The target is glutamate decarboxylase from a Bacillota bacterium, possibly a single domain of it.

Target sequence: MWKVIYIAPSIHVAKRLKELLTAEGLLVTERALGGGETVSHGPIELLVPKSEAAEAHEILNRMLCSQAMGVRPRG

Starting antibody Fv, numbered sequentially along each chain: VH: QVQLQQSGPELVKPGASVKISCKASGYNVTKYAMNWVKQRPGQGLEWIGRIYYGSGVKNYSEKFKGKATLTADKSSSTAYMHLSSLTSVDSAVYFCARFARSEPDHDDDTYWGQGTSVTVSS VL: DILLTQSPAILSVSPGERVSLSCRASQSIEKDLHWYQQRTNGSPRPLIKYASTLESGIPSRFSGSGSGTDFTLNINSVESEDIADYFCQQNDDSPFTFGAGTKLELK

The two are predicted to dock like this:
């Protein structure tokens, strides 16, 4: 079973996060949010296996806090 | 070729601690978690937990929280399991393993170490 | 925790026989069921991943089937080298769990 762990705002962010998460040992796949059509500018779901979800959340949280992907929180 | 080479057997007294190593070769360790499994005669196989090399993130079976501590060193491709406050029920063979993930695709075969025997003598 | 129940506990066979080993899960694990062979004093040898996919280098006489809660390992024509213990494992949810095993022995 696959679990959504993040909804990326764009395909660019999705591809970058997938690359970083995969490099950390997670199995990651993408799914376009909004049905069966690929929308190149819409949000993209990142999914991992259910058994990896807890670790995936922890790894992702560490990445976002360290700003490893170059995305900054809006303040 | 993927290999998981574990440290040698341990004979220890009750109350002692032991640290078991598992050196991986033949693949990029940061792309996979390392799992640890206990096997007692007559008790079967029990999953202890797993660790991710890059992040150091860990997940433990509830039964082994407080007993086992997992660490990893990605620069030496070596994972470690520390077992504390040993008693006779901790006498077992301990394995490291890289499990196949949810997809059967590409380079995702399962590999086990040769096992490390720990004997707690009274 | 997801309980895996294997049956039979012991199976006595002659070379050339077709055998089926059962593994039942206490809840659906989809196809996250894996099979191992373990000989005396050996490490678990991976046989089948994801219910039905052969691990690399495993002979085609081994096959697996099932999904959900009911899974089967088949050996089409048993060879003497197949005498061992066989375990199922689930990776659907933590903690990962193993069946108690089936001992395959010669008559």
């Amino acid at each position: 079973m696959w679990k959504v762990i993040y909804i990326a705002p764009s395909i660019h962010v999705a591809k970058r996060l997938k690359e970083l998460l995969t490099a950390e040992g997670l199995l990651v796949t993408e799914r376009a949010l909004g049905g069966g059509e690929t929308v190149s500018h819409g949000p993209i779901e990142l999914l991992v296996p259910k058994s990896e979800a807890a670790e995936a959340h922890e790894i992702l949280n560490r990445m976002l806090c360290s700003q490893a992907m170059g995305v900054r929180p809006r303040g | 070729q993927v290999q998981l080479q574990q440290s040698g057997p341990e004979l220890v007294k009750p109350g002692a601690s032991v640290k078991i190593s598992c050196k991986a070769s033949g693949y990029n360790v940061t792309k996979y978690a390392m799992n640890w499994v206990k096997q007692r005669p007559g008790q079967g196989l029990e999953w202890i937990g797993r660790i991710y090399y890059g992040s150091g993130v860990k997940n433990y079976s509830e039964k082994f929280k407080g007993k086992a501590t997992l660490t990893a060193d990605k620069s030496s491709s070596t994972a470690y399991m520390h077992l504390s406050s040993l008693t006779s029920v901790d006498s077992a063979v301990y394995f490291c393993a890289r499990f196949a993930r949810s997809e059967p695709d590409h380079d995702d075969d399962t590999y086990w170490g040769q096992g490390t025997s720990v004997t707690v003598s009274s | 925790d997801i309980l895996l129940t294997q049956s039979p506990a012991i199976l006595s066979v002659s070379p050339g026989e077709r055998v089926s080993l059962s593994c039942r899960a206490s809840q659906s694990i989809e196809k996250d069921l894996h099979w191992y062979q373990q000989r005396t004093n050996g490490s678990p040898r991976p046989l089948i991943k994801y219910a039905s996919t052969l691990e690399s280098g495993i002979p085609s006489r081994f096959s697996g089937s099932g999904s959900g809660t009911d899974f089967t390992l088949n050996i089409n024509s048993v060879e003497s080298e197949d005498i061992a213990d066989y375990f199922c494992q689930q990776n659907d949810d933590s903690p990962f769990t193993f069946g108690a095993g089936t001992k395959l022995e010669l008559k």

All structures and binding effects here are computed rather than measured, and would need experiments to confirm them.

The first trial is heavy Y52N, in CDR-H2, where the tyrosine rests against target Gly25, Leu26 and Glu55. Should this mutation be made, recognition of the target is predicted to deteriorate sharply. The variant yields no reliable model of the complex, so its contacts are unknown. Asparagine is probably too small to cover the surface under the ring. The starting design remains the current lead.

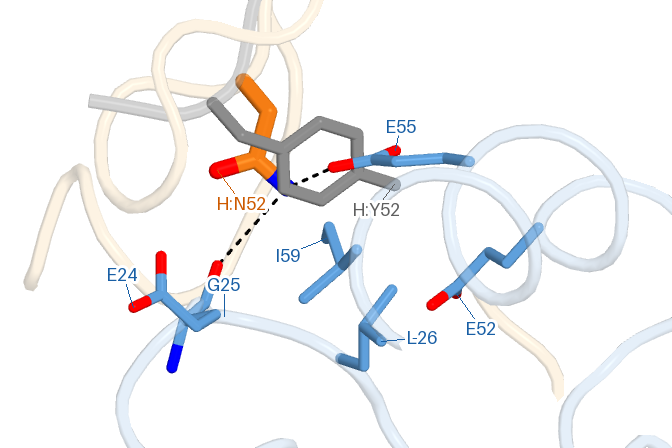
Heavy Y52N near target Gly25, Leu26 and Glu55, with the old side chain in gray, the new one in orange and target residues in blue. Throughout, dashed lines are the polar contacts of just the one model drawn; the text counts only contacts that most of the models share.

Light D32E lengthens a CDR-L1 aspartate that only grazes target Met1. The D32E form is predicted to grip the target about as tightly, and is not kept. The glutamate finds no lasting contact, which suggests that extra reach with the same charge offers little here.

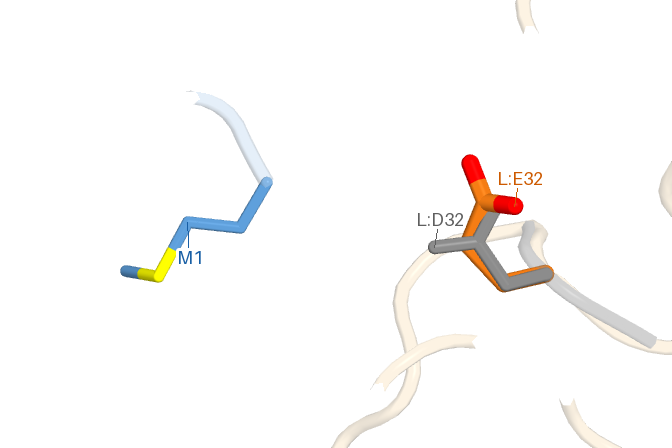
Light D32E beside target Met1.

Heavy Y52R puts a long, positive side chain in place of the ring lying on target Gly25, Leu26 and Glu55. As a variant of the current lead, Y52R is a weaker predicted binder and is set aside. The arginine forms a salt bridge with target Glu55, hydrogen bonds to the Gly25 backbone and touches Leu26. However, heavy Thr30 loses its backbone bond to target Gly25, and heavy Asn59 loses its hold on target Glu55. The new interactions seem not to repay this disruption.

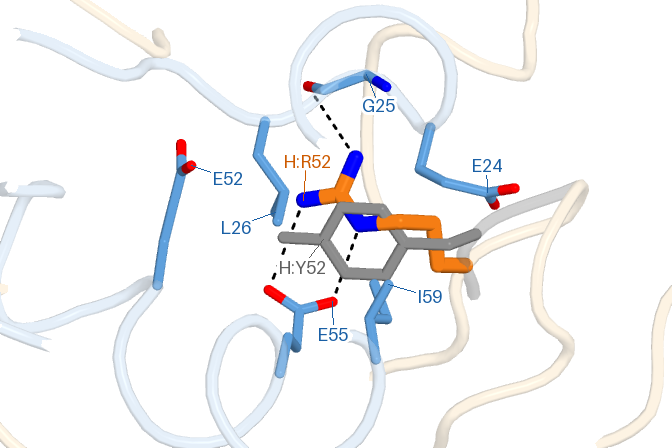
Heavy Y52R among target Gly25, Leu26 and Glu55.

Heavy N59D changes a CDR-H2 asparagine that lies against target Glu55 and hydrogen bonds to it. With this mutation, predicted recognition deteriorates, so the asparagine stays. The aspartate still touches target Glu55, but it cannot donate the hydrogen bond and brings like charges together, the likely source of the penalty.

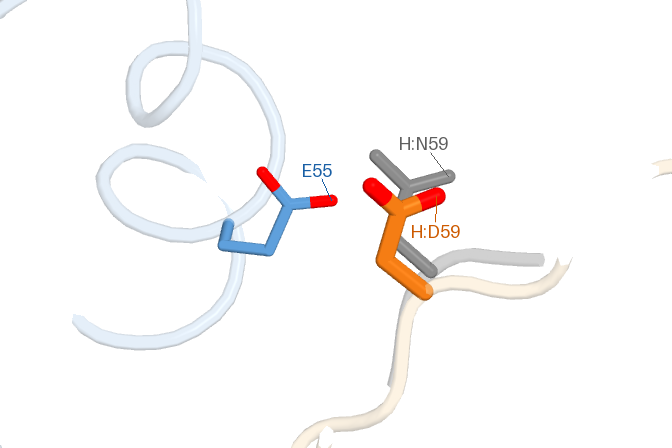
Heavy N59D next to target Glu55.

Heavy R50Q replaces the CDR-H2 arginine that forms a salt bridge with target Glu55 and bonds to the backbone of target Ser51. The R50Q form is computed to grip far less tightly and is dropped. No trustworthy bound arrangement emerges. Glutamine is shorter and neutral, so a reasonable inference is that this site needs arginine's charge, its reach or both.

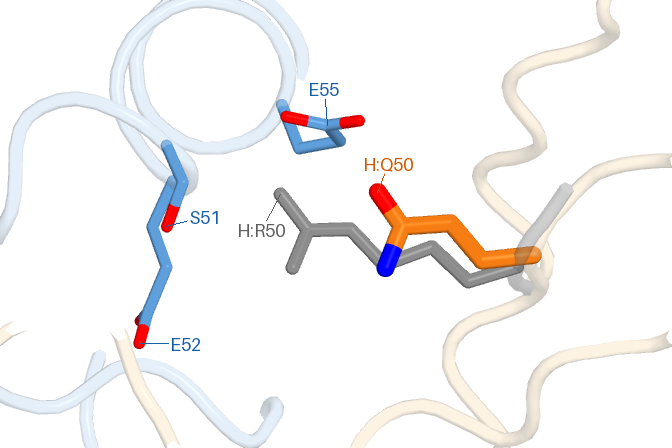
Heavy R50Q with target Ser51, Glu52 and Glu55.

Heavy G54I adds a branched hydrocarbon side chain in CDR-H2, where glycine has only marginal contact with target Glu24. The variant is predicted to be about as effective a binder as the current lead, and is not adopted. Isoleucine does settle against target Glu24, but nonpolar contact with an acidic residue apparently earns little.

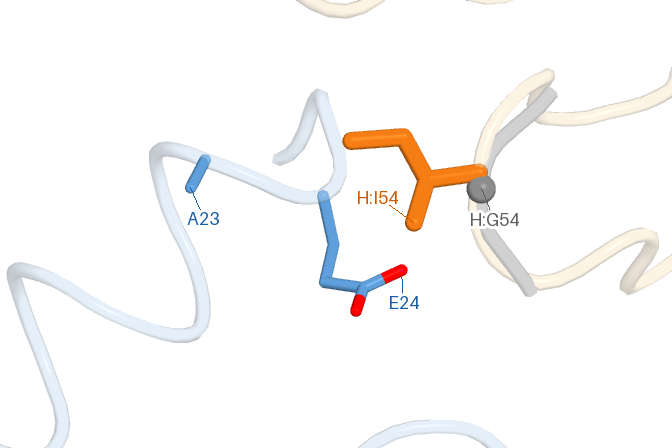
Heavy G54I beside target Ala23 and Glu24.

Heavy G54N replaces the same glycine, at the edge of target Glu24, with a small amide. Should it be made, recognition is expected to improve, and G54N joins the current lead. The asparagine both touches target Glu24 and hydrogen bonds to it. Elsewhere, heavy Tyr52 gains a hydrogen bond to target Glu52, and light Asp92 to the backbone of target Met1. Since isoleucine supplies contact without benefit, the polar interactions are the likelier explanation.

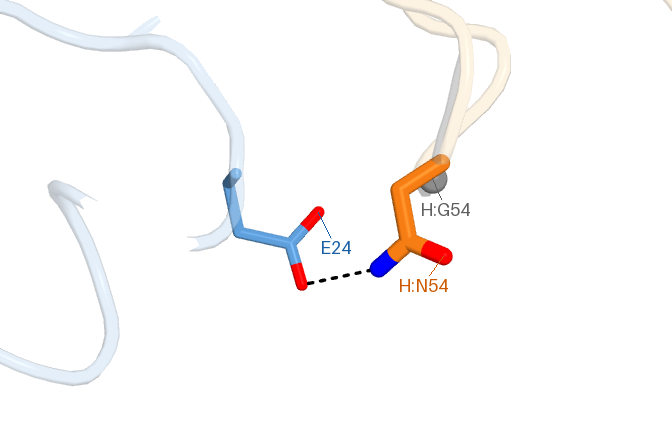
Heavy G54N beside target Glu24.

Heavy R101M removes the charge from a CDR-H3 residue that leans on target Leu27. The R101M form has a much looser predicted grip, and arginine is retained. Methionine still lies on target Leu27, while heavy Tyr52 loses its bond to target Glu52. Hydrophobic contact alone appears insufficient. The positive charge may matter near this acidic surface, though the contacts only partly account for so large a loss.

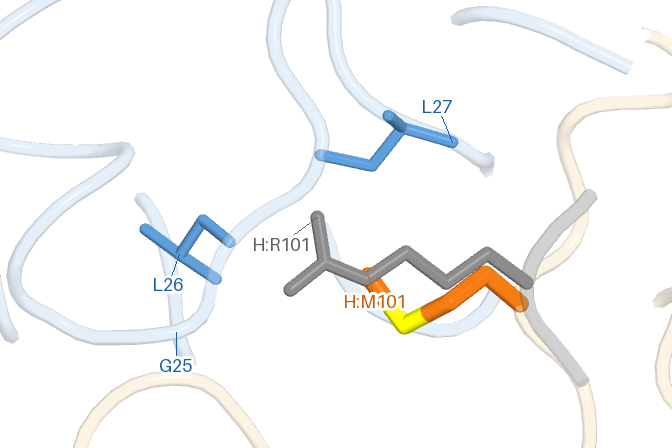
Heavy R101M with target Gly25, Leu26 and Leu27.

Light S94F places a large aromatic ring in CDR-L3, where serine just brushes target Ser51. This variant is modelled as a far weaker binder than the current lead and is discarded. Its placement on the target is too uncertain to read contacts from. One plausible cause is that the ring has no room so close to target Ser51.

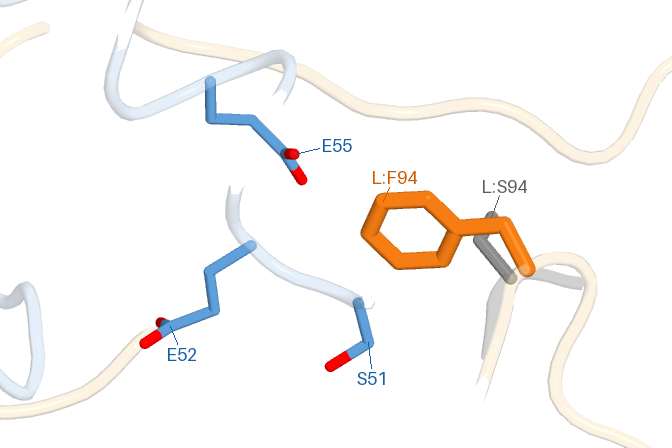
Light S94F laid onto the earlier design's pose, with target Ser51, Glu52 and Glu55.

Light D93I alters the neighboring CDR-L3 aspartate, which lies along target Lys50 and forms a salt bridge with it. With isoleucine there, predicted recognition deteriorates, and the current lead stands. Contact with target Lys50 survives without the charge pairing, and light Asp92 loses its bond to the target Met1 backbone. The lysine seems to favor an acidic partner over a merely adjacent one.

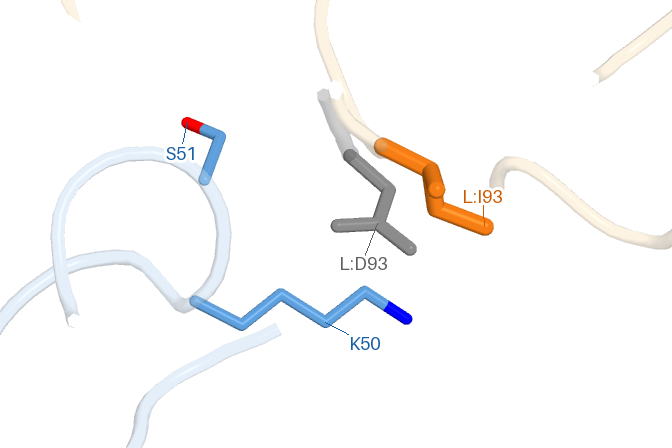
Light D93I near target Lys50 and Ser51.

Heavy N54Y exchanges the adopted asparagine, which touches and hydrogen bonds to target Glu24, for tyrosine. The N54Y form is expected to hold the target less tightly, so Asn54 stays. Like isoleucine, tyrosine meets target Glu24 without bonding to it. Its hydroxyl presumably sits too far out, which supports the value of a short hydrogen bond donor here.

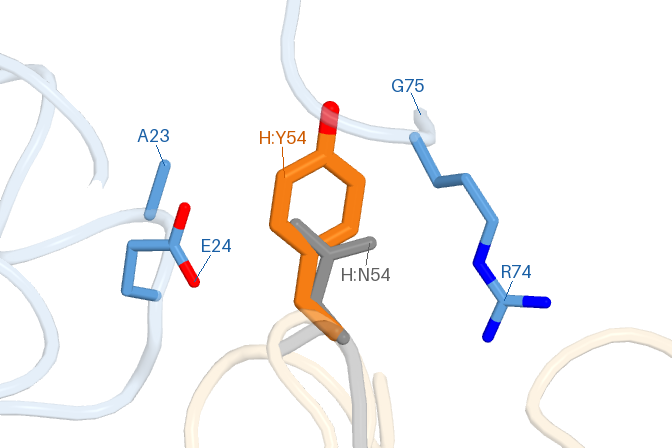
Heavy N54Y with target Ala23, Glu24, Arg74 and Gly75.

Heavy K31Q neutralizes a CDR-H1 lysine that skims target Gly25. As a variant of the current lead, it is a roughly equal predicted binder and is not carried forward. Glutamine makes the same faint contact, so the charge at this peripheral position probably contributes little.

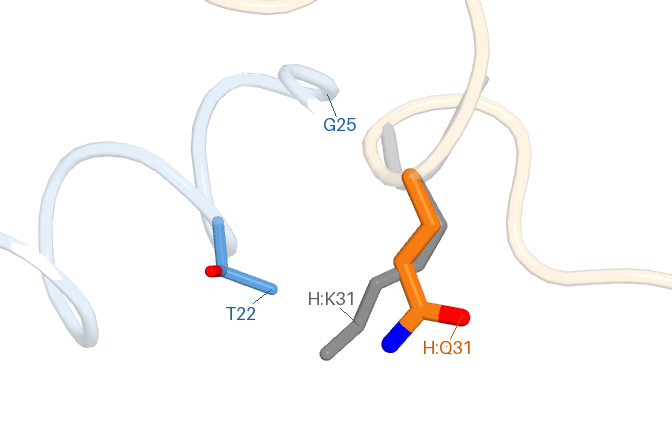
Heavy K31Q near target Thr22 and Gly25.

Heavy A33P introduces proline at a CDR-H1 alanine with no stable target contact. Should this change be made, computed recognition improves, and the current lead now carries A33P alongside G54N. The proline itself hardly reaches target Gly25, but heavy Arg101 gains a salt bridge with target Glu52. The benefit may be indirect: proline restricts the backbone and could help position the neighboring CDR-H3 loop.

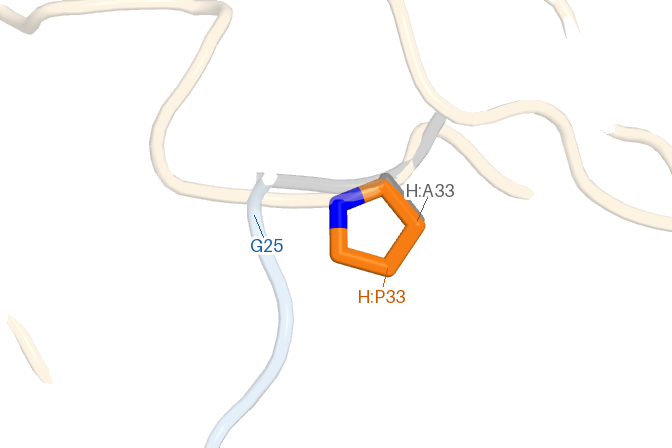
Heavy A33P near target Gly25.

Heavy Y52L replaces a tyrosine that now covers target Gly25, Leu26, Glu55 and Ile59 and hydrogen bonds to Glu52. The Y52L form grips less tightly in the prediction and is not kept. Leucine retains only the packing against target Leu26 and Glu55. Heavy Ser55 gains a hydrogen bond to target Glu24, but both it and heavy Val57 lose target Ile59, and heavy Arg50 comes away from target Glu52. Together with the asparagine and arginine variants, this suggests that tyrosine's broad ring and polar tip fit the site and support the surrounding contacts.

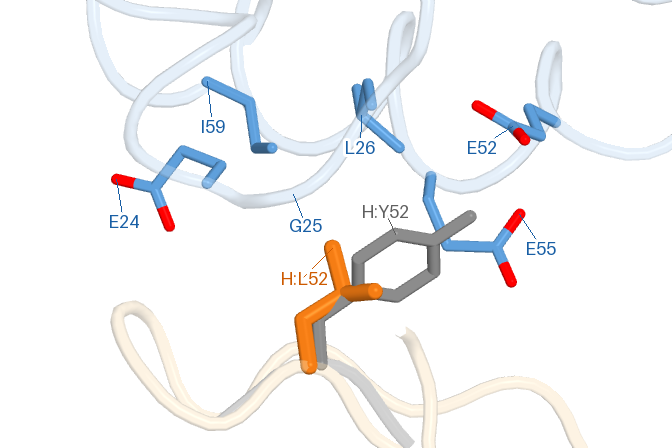
Heavy Y52L among target Gly25, Leu26, Glu52, Glu55 and Ile59.

Light D92Y enlarges a CDR-L3 aspartate that, in the current lead, only lightly meets target Met1, Lys50 and Ser51. The variant is computed to be about as effective a binder, and the aspartate remains. Tyrosine lies against target Met1 and Lys50, so there is room for it. Its added packing may simply offset the loss of a negative charge near the lysine.

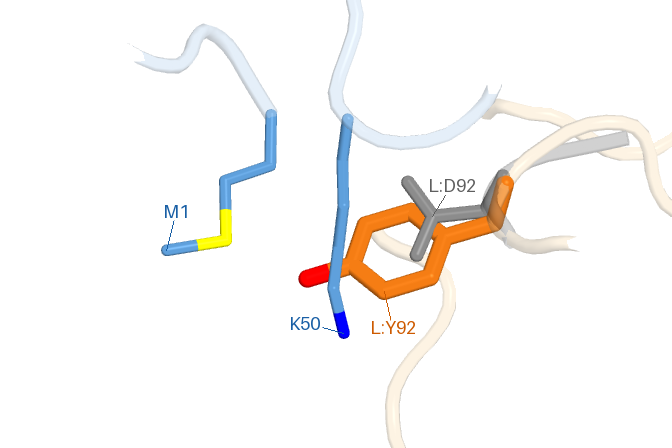
Light D92Y with target Met1 and Lys50.

Heavy T30N changes a CDR-H1 threonine whose backbone hydrogen bonds to the backbone of target Gly25. With this mutation, recognition is predicted to continue essentially unaltered, and the current lead is unchanged. Asparagine preserves the bond, as is reasonable for an interaction that does not use the side chain.

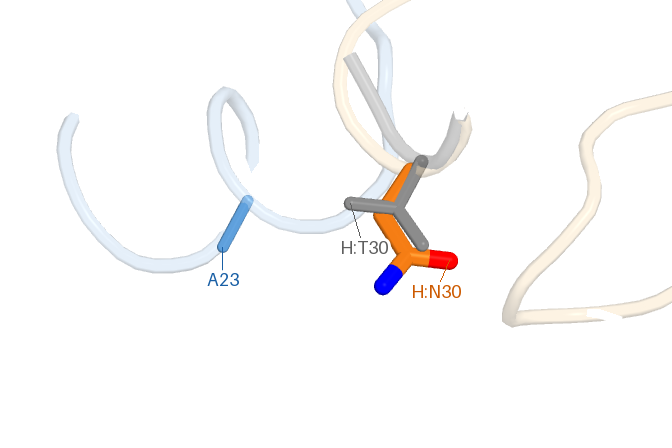
Heavy T30N near target Ala23.

Light N91S shortens a CDR-L3 asparagine that is now in only glancing contact with target Ser51. The N91S form is predicted to grip more tightly and becomes the current lead. Serine is just as peripheral to target Ser51, but light Asp32 now bonds to the backbone of target Met1, and light Ser94 to that of target Ser51. Heavy Arg50 gives up its packing against target Glu52. The smaller residue may let the light chain loops settle into better hydrogen bonding positions.

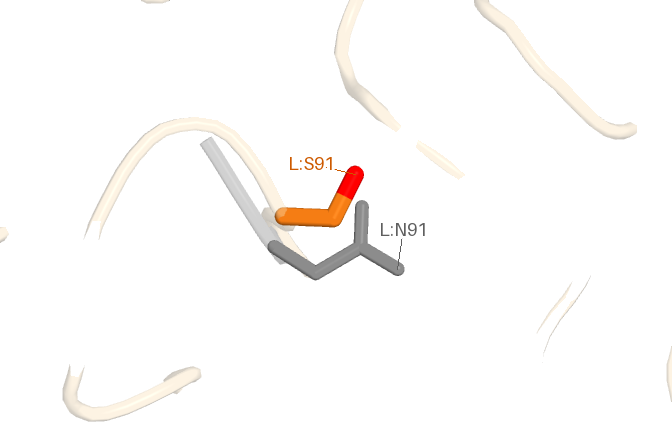
Close-up of light N91S.

The best design overall combines heavy G54N, heavy A33P and light N91S. It is predicted to bind far better than the starting design, and its interface is modelled with confidence.

Final sequence: VH: QVQLQQSGPELVKPGASVKISCKASGYNVTKYPMNWVKQRPGQGLEWIGRIYYNSGVKNYSEKFKGKATLTADKSSSTAYMHLSSLTSVDSAVYFCARFARSEPDHDDDTYWGQGTSVTVSS VL: DILLTQSPAILSVSPGERVSLSCRASQSIEKDLHWYQQRTNGSPRPLIKYASTLESGIPSRFSGSGSGTDFTLNINSVESEDIADYFCQQSDDSPFTFGAGTKLELK

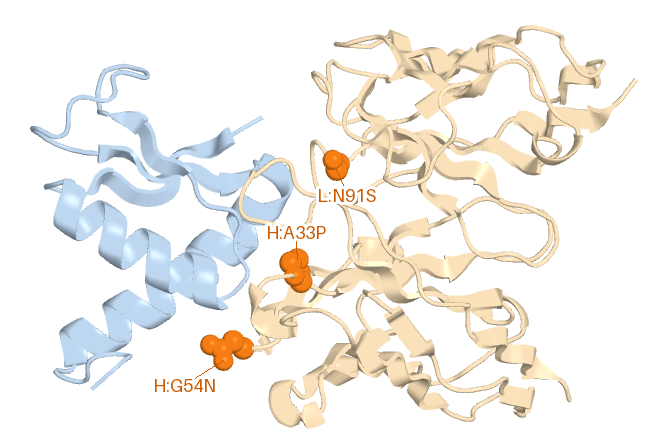
The whole final complex, with the target in pale blue, the binder in pale orange and the side chains that differ from the start as orange spheres.

The predictions favor a binder that covers the target loop from Gly25 to Leu27 while offering positive charges and hydrogen bond donors to the target's helical Glu24, Glu52 and Glu55. The heavy chain does most of this. It needs tyrosine at 52 to span loop and helix, arginine at 50 to pair with target Glu55, and arginine at 101 to lie on target Leu27 and pair with Glu52. Short, neutral amides suit heavy 54 and 59, facing target Glu24 and Glu55 respectively. On the light chain, the models favor an acid at 93 for target Lys50 and a small serine at 94 beside target Ser51.

Residues that scarcely touch the target also matter: proline at heavy 33 and serine at light 91 improve predicted binding, apparently by helping other residues make polar contacts. Heavy 30 and 31 and light 32 and 92 tolerate the substitutions tried, without gain.

The predictions argue against replacing heavy Tyr52, neutralizing heavy Arg50, heavy Arg101 or light Asp93, placing an acid against target Glu55, putting a bulky ring at light 94, or trading the hydrogen bond of heavy Asn54 for packing alone.